# Substitutions in a nanobody designed against a SinR family protein

The starting design was a 126-residue nanobody, modelled against a bacterial SinR family protein with its CDR loops spread over a helix, a strand and a loop near the target's C-terminus. Nothing here was measured experimentally: all structures and binding effects are computational predictions.

Target sequence (possibly one domain of the protein): MKTVYILFYSNSLGTREEVRDYLDSLSEVLHWRYDLTNVFYLISSENADTLAKLIHQFSPKGRFLITEFSKQNNQGWLPKETWEFLNEKVYSDDYIYEK

Starting nanobody: DVQLVESGGGLVQAGGSLRLSCAASGFTFSDYRMYWGRQAPGKGREWVSGISAFSGYTAYASSVKGRFTISRDNAKNTLYLQMNNLKPEDTALYYCVKPRIFGGGSLRSLSGDVYWGQGTQVTVSS

Modelled complex:
């Protein structure tokens, strides 16, 4: 089951570019997006504990929080494309999966 | 307009080496992970290798791991593939590949929305 997560991270975890590139290296991360400072939105079939272990391996001294995005109780002021991502409307192309 | 122009292909004997280049334009090259793909005669396109946009993470198909090295030079907007110890089964049209959509994906997948270059032919004789 695909789940949408929010990753909050401190600068101690890494730069946006370093985190982006690491996430691209993970088969566990199907898609990501950002628009806020020090925040990634992620889509994965893994649970938060598994994702947290992977992120910790990347930067053992970095601080971060990963949490499931609540589809039933959320609100914000974000670009339309980010809302489409959070609601799983734009990325729902089943052919993108890694083999 | 996205343009991906591959070069460096040719005819080489088995055991030989080639270095492929891909000149990229029409997008911010350093924002995107990039790939090499290939298509052997009579077969479908397949993923060969991927590289992260900046940090140098790489991935390789099992058939080429240890022989091929993907690299990039973001200052020159250029993607490279060093191919060593070439085998006849490496004979294919090799493509530089860019994701169409900004956002996450895997270094290990070419499925879906990508731009393909024109390709450069690599032929490995026995």
């Amino acid at each position: 089951m695909k789940t949408v997560y929010i990753l909050f991270y401190s600068n101690s975890l890494g730069t946006r570019e370093e985190v982006r590139d690491y996430l691209d290296s993970l088969s566990e991360v199907l898609h990501w997006r950002y628009d806020l400072t020090n925040v990634f939105y992620l889509i994965s079939s893994e649970n938060a504990d598994t994702l947290a272990k992977l992120i910790h391996q990347f930067s053992p001294k970095g601080r971060f929080l990963i949490t499931e995005f609540s589809k039933q109780n959320n609100q914000g002021w974000l670009p339309k494309e980010t809302w489409e991502f959070l609601n799983e409307k734009v990325y729902s192309d089943d052919y993108i999966y890694e083999k | 307009d996205v343009q991906l122009v591959e070069s460096g292909g040719g005819l080489v004997q088995a055991g030989g080496s080639l270095r492929l280049s891909c000149a990229a334009s029409g997008f911010t090259f350093s924002d995107y992970r990039m790939y090499w793909g290939r298509q052997a005669p009579g077969k479908g396109r397949e993923w060969v290798s991927g590289i992260s946009a900046f940090s140098g993470y790489t991935a390789y198909a099992s058939s080429v791991k240890g022989r091929f090295t993907i690299s990039r030079d973001n200052a020159k907007n250029t993607l490279y593939l060093q191919m060593n110890n070439l085998k006849p089964e490496d004979t294919a049209l090799y493509y530089c590949v860019k994701p169409r959509i900004f956002g996450g994906g895997s270094l290990r997948s070419l499925s879906g929305d990508v731009y393909w270059g024109q390709g450069t032919q690599v032929t490995v004789s026995s």

Numbering runs sequentially along each chain, without an antibody scheme. On the target helix, CDR2 gathered around Asp21, while Arg33 of CDR1 formed a salt bridge with Asp24. CDR3 touched that helix through Leu107, hydrogen-bonded to the strand at target His31 and Trp32, and rested Ser111 against target Tyr95 and Ile96. Each mutant was built on, and compared with, the best design so far, called the reference.

1. Phe54Tyr/Phe102Gln. In CDR2, the Phe54 backbone hydrogen-bonded to target Asp21; in CDR3, Phe102 lay against target Trp32 and Tyr34. The mutant ranked higher and became the reference. Tyr54 kept the backbone bond, and Gln102 retained only Trp32. The nanobody shifted: Gly105 paired with the backbone of target Leu30, Gly103 rather than Gly104 now paired with Trp32, and Leu107 stopped packing on Asp24. A better fit along the strand may explain the gain, though neither substitution can be credited alone.

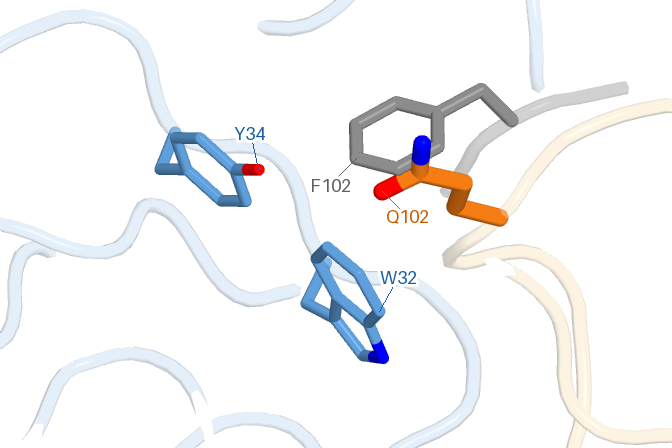
Phe102Gln beside target Trp32 and Tyr34, with the old side chain in gray, the new one in orange and target residues in blue. In every panel, a dashed line is a polar contact in that particular model; only those that persist from model to model count as bonds in the text.

2. Gly103His/Arg108Leu. Gly103 made the backbone bond to target Trp32, while Arg108, also in CDR3, grazed target Ser27. The predicted effect was negative. His103 leaned on the target's Arg33 and Tyr34, and Leu108 skimmed Ser25 and Ser27. Gly104 took back the Trp32 bond, and the Gln102–Trp32 and Gly105–Leu30 contacts disappeared. A side chain at 103 probably pushed the loop back toward its earlier alignment.

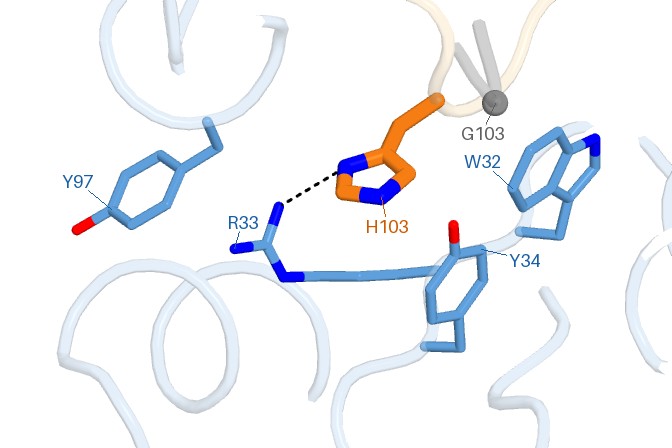
Gly103His with target Trp32, Arg33, Tyr34 and Tyr97.

3. Gly103Tyr/Leu110His. Gly103 paired with the target strand, and CDR3's Leu110 lightly touched target Ile96 and Tyr97. By the model, this mutant was far less likely to bind. No reliable complex emerged, leaving no new contacts to inspect. A ring may have crowded the strand, or histidine may have been too polar beside Ile96.

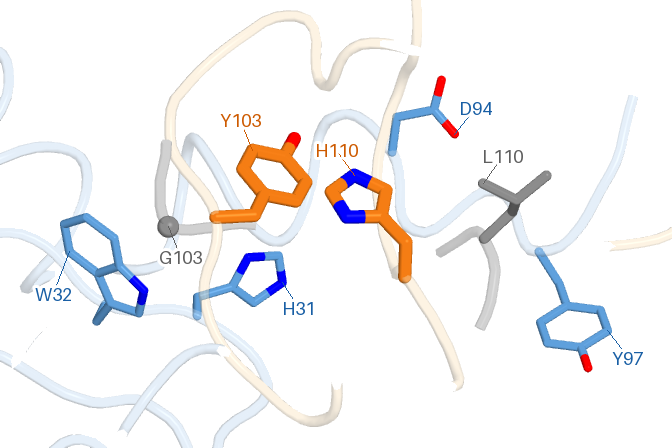
Leu110His and Gly103Tyr laid onto the reference pose, with target His31, Trp32, Asp94 and Tyr97.

4. Asp31Tyr/Gly103Phe. Asp31 of CDR1 brushed target Arg20, and Gly103 was bonded to Trp32. The pair ranked much lower, with no dependable placement on the target. Every ring tried at 103 had now accompanied a decline, suggesting a need for glycine's small size or flexibility, although each came with another substitution.

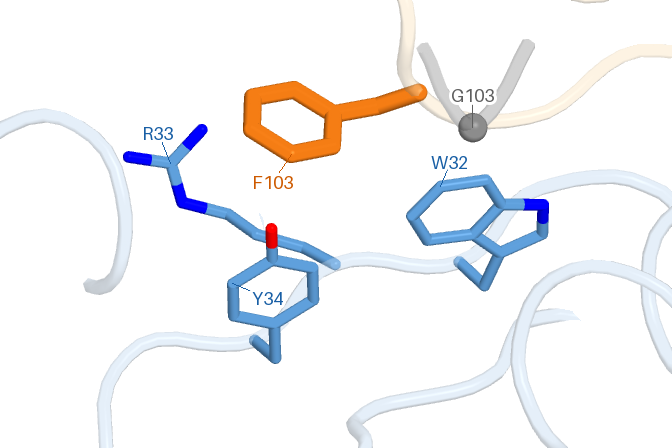
Gly103Phe near target Trp32, Arg33 and Tyr34.

5. Ala53Arg/Gly104Gln. Ala53 in CDR2 sat at the fringe of target Arg20 and Asp21, and Gly104 in CDR3 just reached Leu30 and His31. The change was computed to be strongly unfavorable, and the binding position became uncertain. Both small residues may have left too little room for long replacements, and Arg53 could also have been repelled by Arg20.

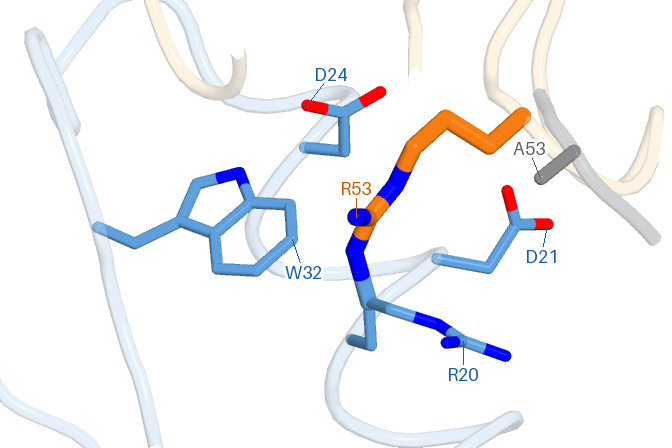
Ala53Arg with target Arg20, Asp21, Asp24 and Trp32.

6. Ser111Tyr/Asp113Tyr. Late in CDR3, Ser111 had slight contact with target Tyr95, and Asp113 had no steady partner. This mutant ranked lower. Tyr111 settled against target His31 and Val90, and Tyr113 grazed Asp94. The nanobody moved, adding Gly104–Trp32, Leu107–Asp24 and Arg108–Ser27 contacts. These gains do not explain the decline.

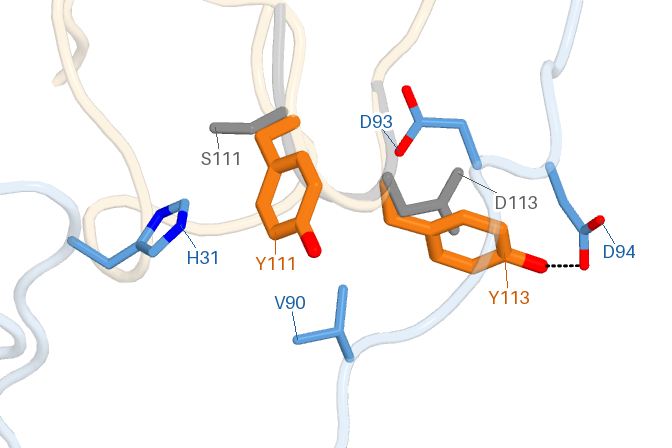
Ser111Tyr and Asp113Tyr, with the old binder laid onto the new pose, near target His31, Val90, Asp93 and Asp94.

7. Tyr57Phe/Gln102Lys. Tyr57 of CDR2 covered Asp21, Tyr22 and Ser25 on the target helix, while Gln102 rested on Trp32. The predicted effect was strongly negative, and the model could not place the nanobody with confidence. The tyrosine hydroxyl may suit that polar helix face, or a positive charge at 102 may be unwelcome near the target's Arg33.

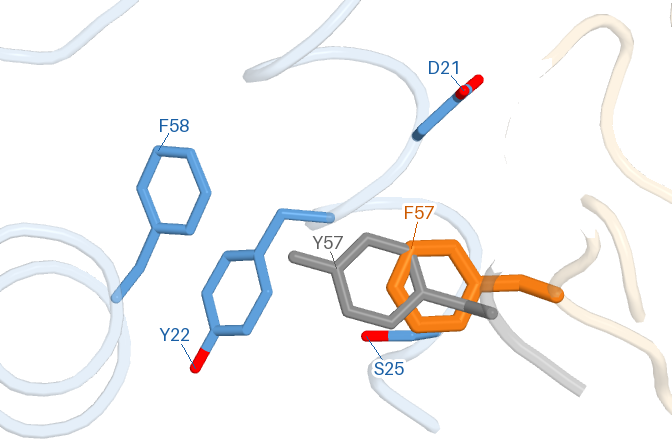
Tyr57Phe against target Asp21, Tyr22, Ser25 and Phe58.

8. Arg33Asn/Ser55Arg. The nanobody's Arg33 supplied the salt bridge to target Asp24, and Ser55 hydrogen-bonded to Asp21 through both backbone and hydroxyl. The mutant ranked far lower and gave no trustworthy complex. Both helix anchors were probably disturbed, since asparagine has no charge and arginine is too long to mimic serine's close grip.

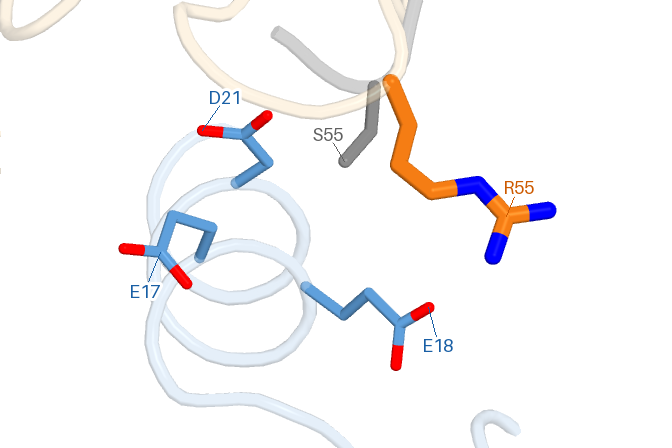
Ser55Arg laid onto the reference pose, with target Glu17, Glu18 and Asp21.

9. Gly105Arg/Leu110Trp. Gly105 paired with the backbone of target Leu30, and Leu110 lay loosely beside Ile96 and Tyr97. Binding became much less likely by the model, which found no convincing arrangement. The extra bulk may not have fitted where CDR3 meets the target's strand and terminal loop.

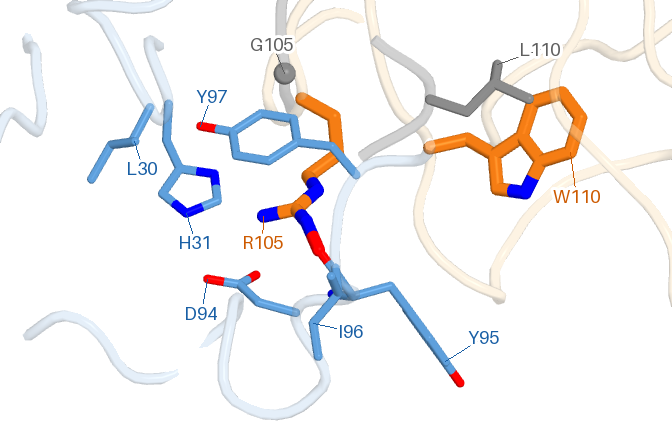
Gly105Arg and Leu110Trp with target Leu30, His31 and Asp94 through Tyr97.

10. Arg33Ser/Ser111Lys. Arg33 was salt-bridged to target Asp24, and Ser111 skimmed Tyr95. These substitutions were computed to be highly unfavorable, leaving the complex poorly defined. Serine, like asparagine before it, could not offer Asp24 a positive charge. That is a plausible common cause, though Lys111 may have contributed.

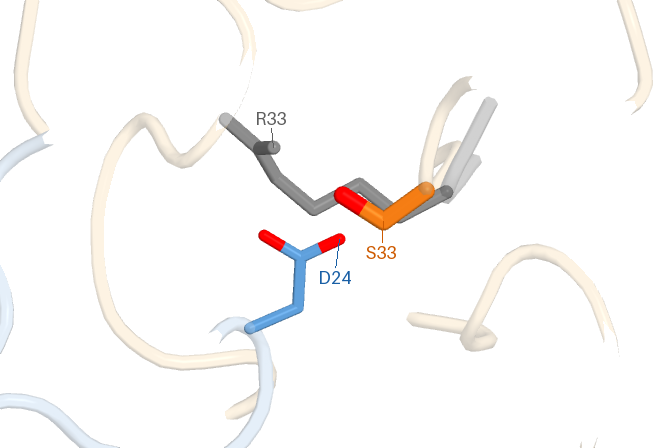
Arg33Ser opposite target Asp24.

11. Leu110Asn/Ser111Thr. These CDR3 neighbors made light contact with the target's terminal loop, Leu110 at Ile96 and Tyr97, and Ser111 at Tyr95. The mutant ranked far below the reference, without a credible docking position. Asparagine resembles leucine in size but is polar, so lost hydrophobic character may have mattered, as may threonine's added branch.

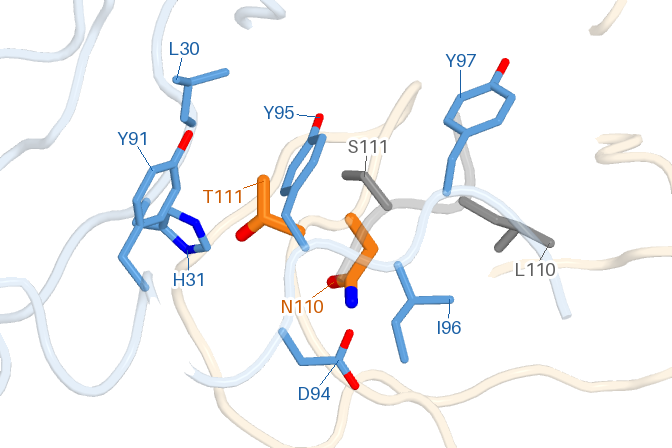
Ser111Thr and Leu110Asn laid onto the reference pose, with target Leu30, His31, Tyr91 and Asp94 through Tyr97.

12. Ser52Pro/Leu107Glu. Ser52 of CDR2 sat against target Asp21; Leu107 made a backbone bond to Asp24 and packed against Ser25. The predicted effect was sharply negative, and no clear binding mode remained. Glutamate would bring a negative charge to an already acidic helix, while proline could distort CDR2.

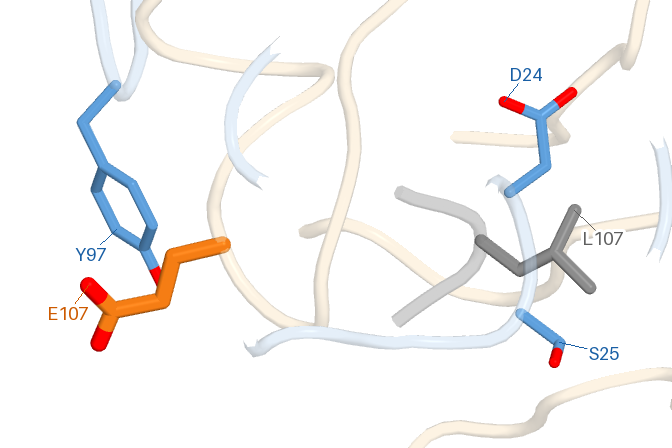
Leu107Glu laid onto the reference pose, with target Asp24, Ser25 and Tyr97.

13. Arg33Lys/Arg108Asn. Arg33 held the salt bridge with target Asp24, and Arg108 only brushed Ser27. The mutant ranked much higher and became the reference. Lys33 preserved the bridge, Asn108 hydrogen-bonded to the backbone of target Ser25, and Leu107 regained its packing against Asp24 as the nanobody shifted. Keeping the charge while shortening both side chains may have allowed a snugger fit on the helix, but their separate contributions are unknown.

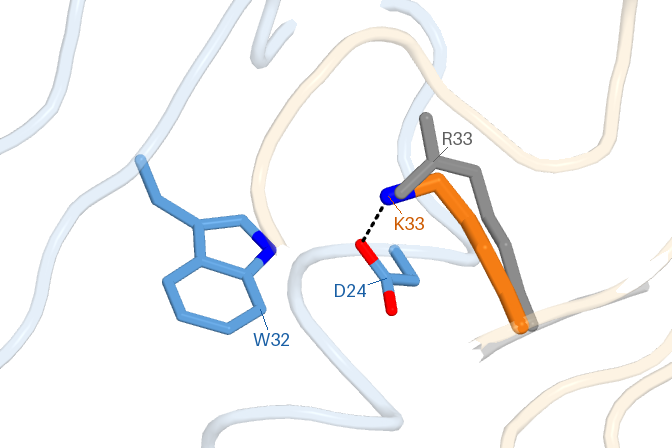
Arg33Lys with target Asp24 and Trp32.

14. Tyr54Phe/Val114Asp. Tyr54 bonded to target Asp21 through its backbone, and Val114 in CDR3 had no lasting target contact. By the model, the mutant was more likely to bind, and it became the reference. The restored Phe54 kept the bond, and Asp114 also stayed clear of the target. The pose changed, however, so that framework Trp47 packed against target Glu98 and framework Ser62 hydrogen-bonded to it. The benefit therefore seems indirect, and the contacts do not reveal which substitution produced it.

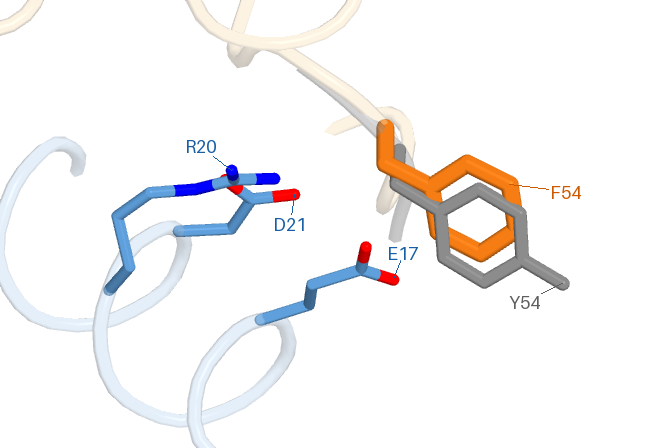
Tyr54Phe near target Glu17, Arg20 and Asp21.

15. Ala53His/Gln102Val. Ala53 lightly touched target Arg20 and Asp21, and Gln102 lay on Trp32. The combination was computed to be very unfavorable. Val102 still met Trp32, while His53 hydrogen-bonded to target Glu17 and Asp21 and pressed against Arg20. Ser52 and Gly56 also gained bonds to Asp21, but Ser55 lost its hold entirely. The new network may have been a poor replacement for the serine's, though valine could share the blame.

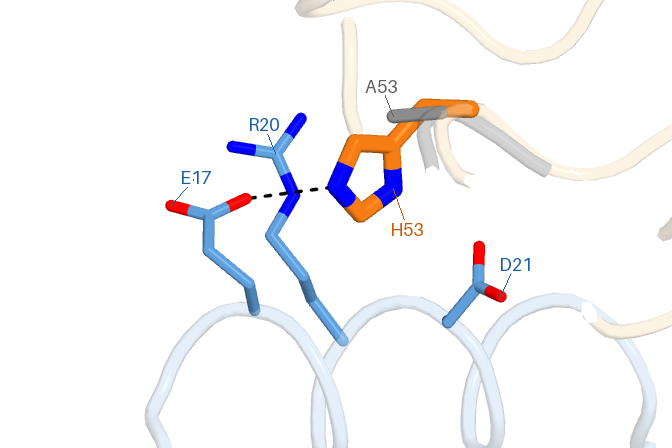
Ala53His with target Glu17, Arg20 and Asp21.

16. Leu110Phe/Asp113Asn. In this reference, Leu110 packed against target Ile96 and paired with its backbone, while Asp113 sat near the like-charged Asp94. The mutant ranked far lower. Phe110 had no steady contact, Asn113 grazed target Asp93 and Asp94, and the framework let go of Glu98. Losing leucine's fit on the terminal loop probably outweighed any relief of charge repulsion.

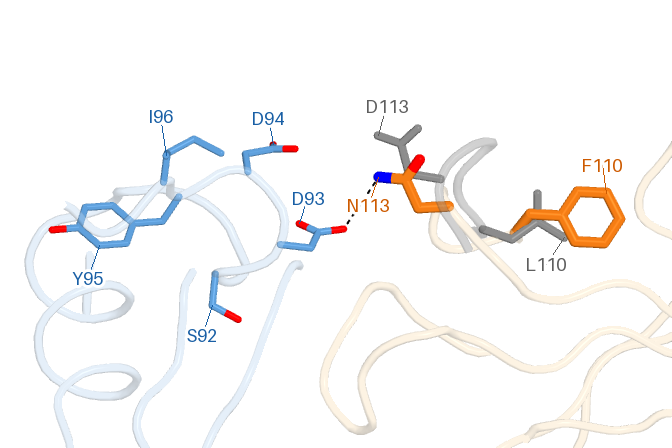
Asp113Asn and Leu110Phe along target Ser92 through Ile96.

17. Ser55Thr/Ser109Val. Ser55 hydrogen-bonded to target Asp21, and Ser109 of CDR3 rested against Tyr95. The model rated this mutant much less likely to bind. Thr55 touched Asp21 without the hydrogen bonds, and Val109 met Asp94 and Ile96 instead of Tyr95. The nanobody shifted, breaking the Lys33–Asp24 salt bridge and the Trp47–Glu98 contact. Branched side chains at one or both sites seem to have unseated it.

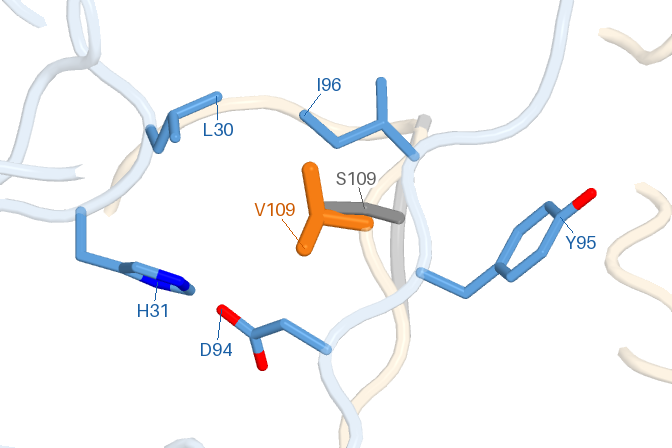
Ser109Val, with the old binder laid onto the new pose, near target Leu30, His31, Asp94, Tyr95 and Ile96.

18. Asp31Glu/Asn108Thr. Asp31 grazed target Arg20, and Asn108 by now only skimmed Ser27, Ile96, Tyr97 and Glu98. The predicted effect was roughly neutral, so the reference was kept. Both replacements made the same faint contacts, suggesting that these peripheral sites tolerate similar side chains.

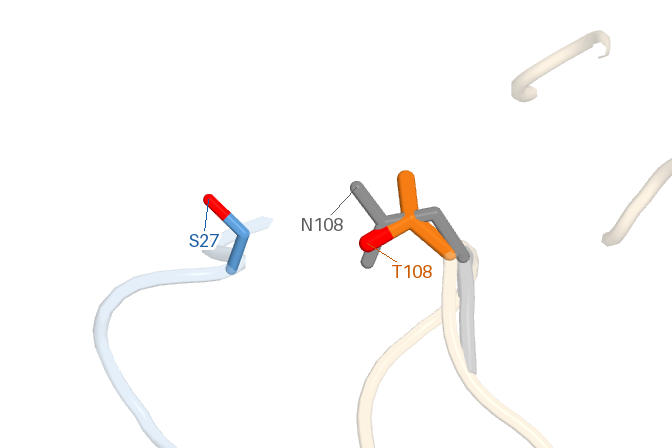
Asn108Thr beside target Ser27.

The best design overall was mutant 14, which carried Arg33Lys/Phe102Gln/Arg108Asn/Val114Asp relative to the start. It ranked far higher than the starting nanobody, and its interface was predicted with confidence.

Final nanobody: DVQLVESGGGLVQAGGSLRLSCAASGFTFSDYKMYWGRQAPGKGREWVSGISAFSGYTAYASSVKGRFTISRDNAKNTLYLQMNNLKPEDTALYYCVKPRIQGGGSLNSLSGDDYWGQGTQVTVSS

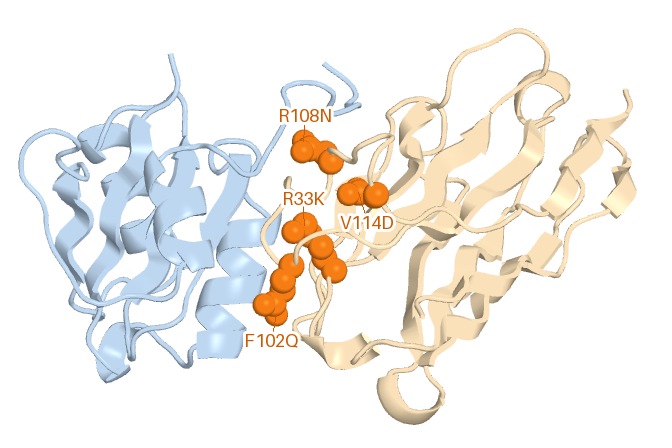
The whole final complex, with the target in pale blue, the nanobody in pale orange and side chains that differ from the start as orange spheres.

Because substitutions came in pairs, preferences at single positions remain inferences. On the target helix, the predictions favor a positive charge at nanobody position 33 facing Asp24, with lysine in the best design. Around target Asp21, they favor small residues at 52 and 53, serine's hydrogen bonds at 55 and tyrosine packing at 57. Leu107 covers target Asp24 and Ser25, and a short polar side chain suffices at 108.

Along the target's Leu30–Trp32 strand, the predictions favor glycines at nanobody positions 103 to 105 for close backbone pairing, with Gln102 resting on Trp32. At the terminal loop, they favor Leu110 against target Ile96 and small serines at 109 and 111 against Tyr95, leaving framework Trp47 and Ser62 within reach of Glu98. They argue against removing the charge at 33, enlarging the glycines or serines, putting an acid at 107, and giving 110 a polar or aromatic side chain, even when a bigger residue offers new contacts.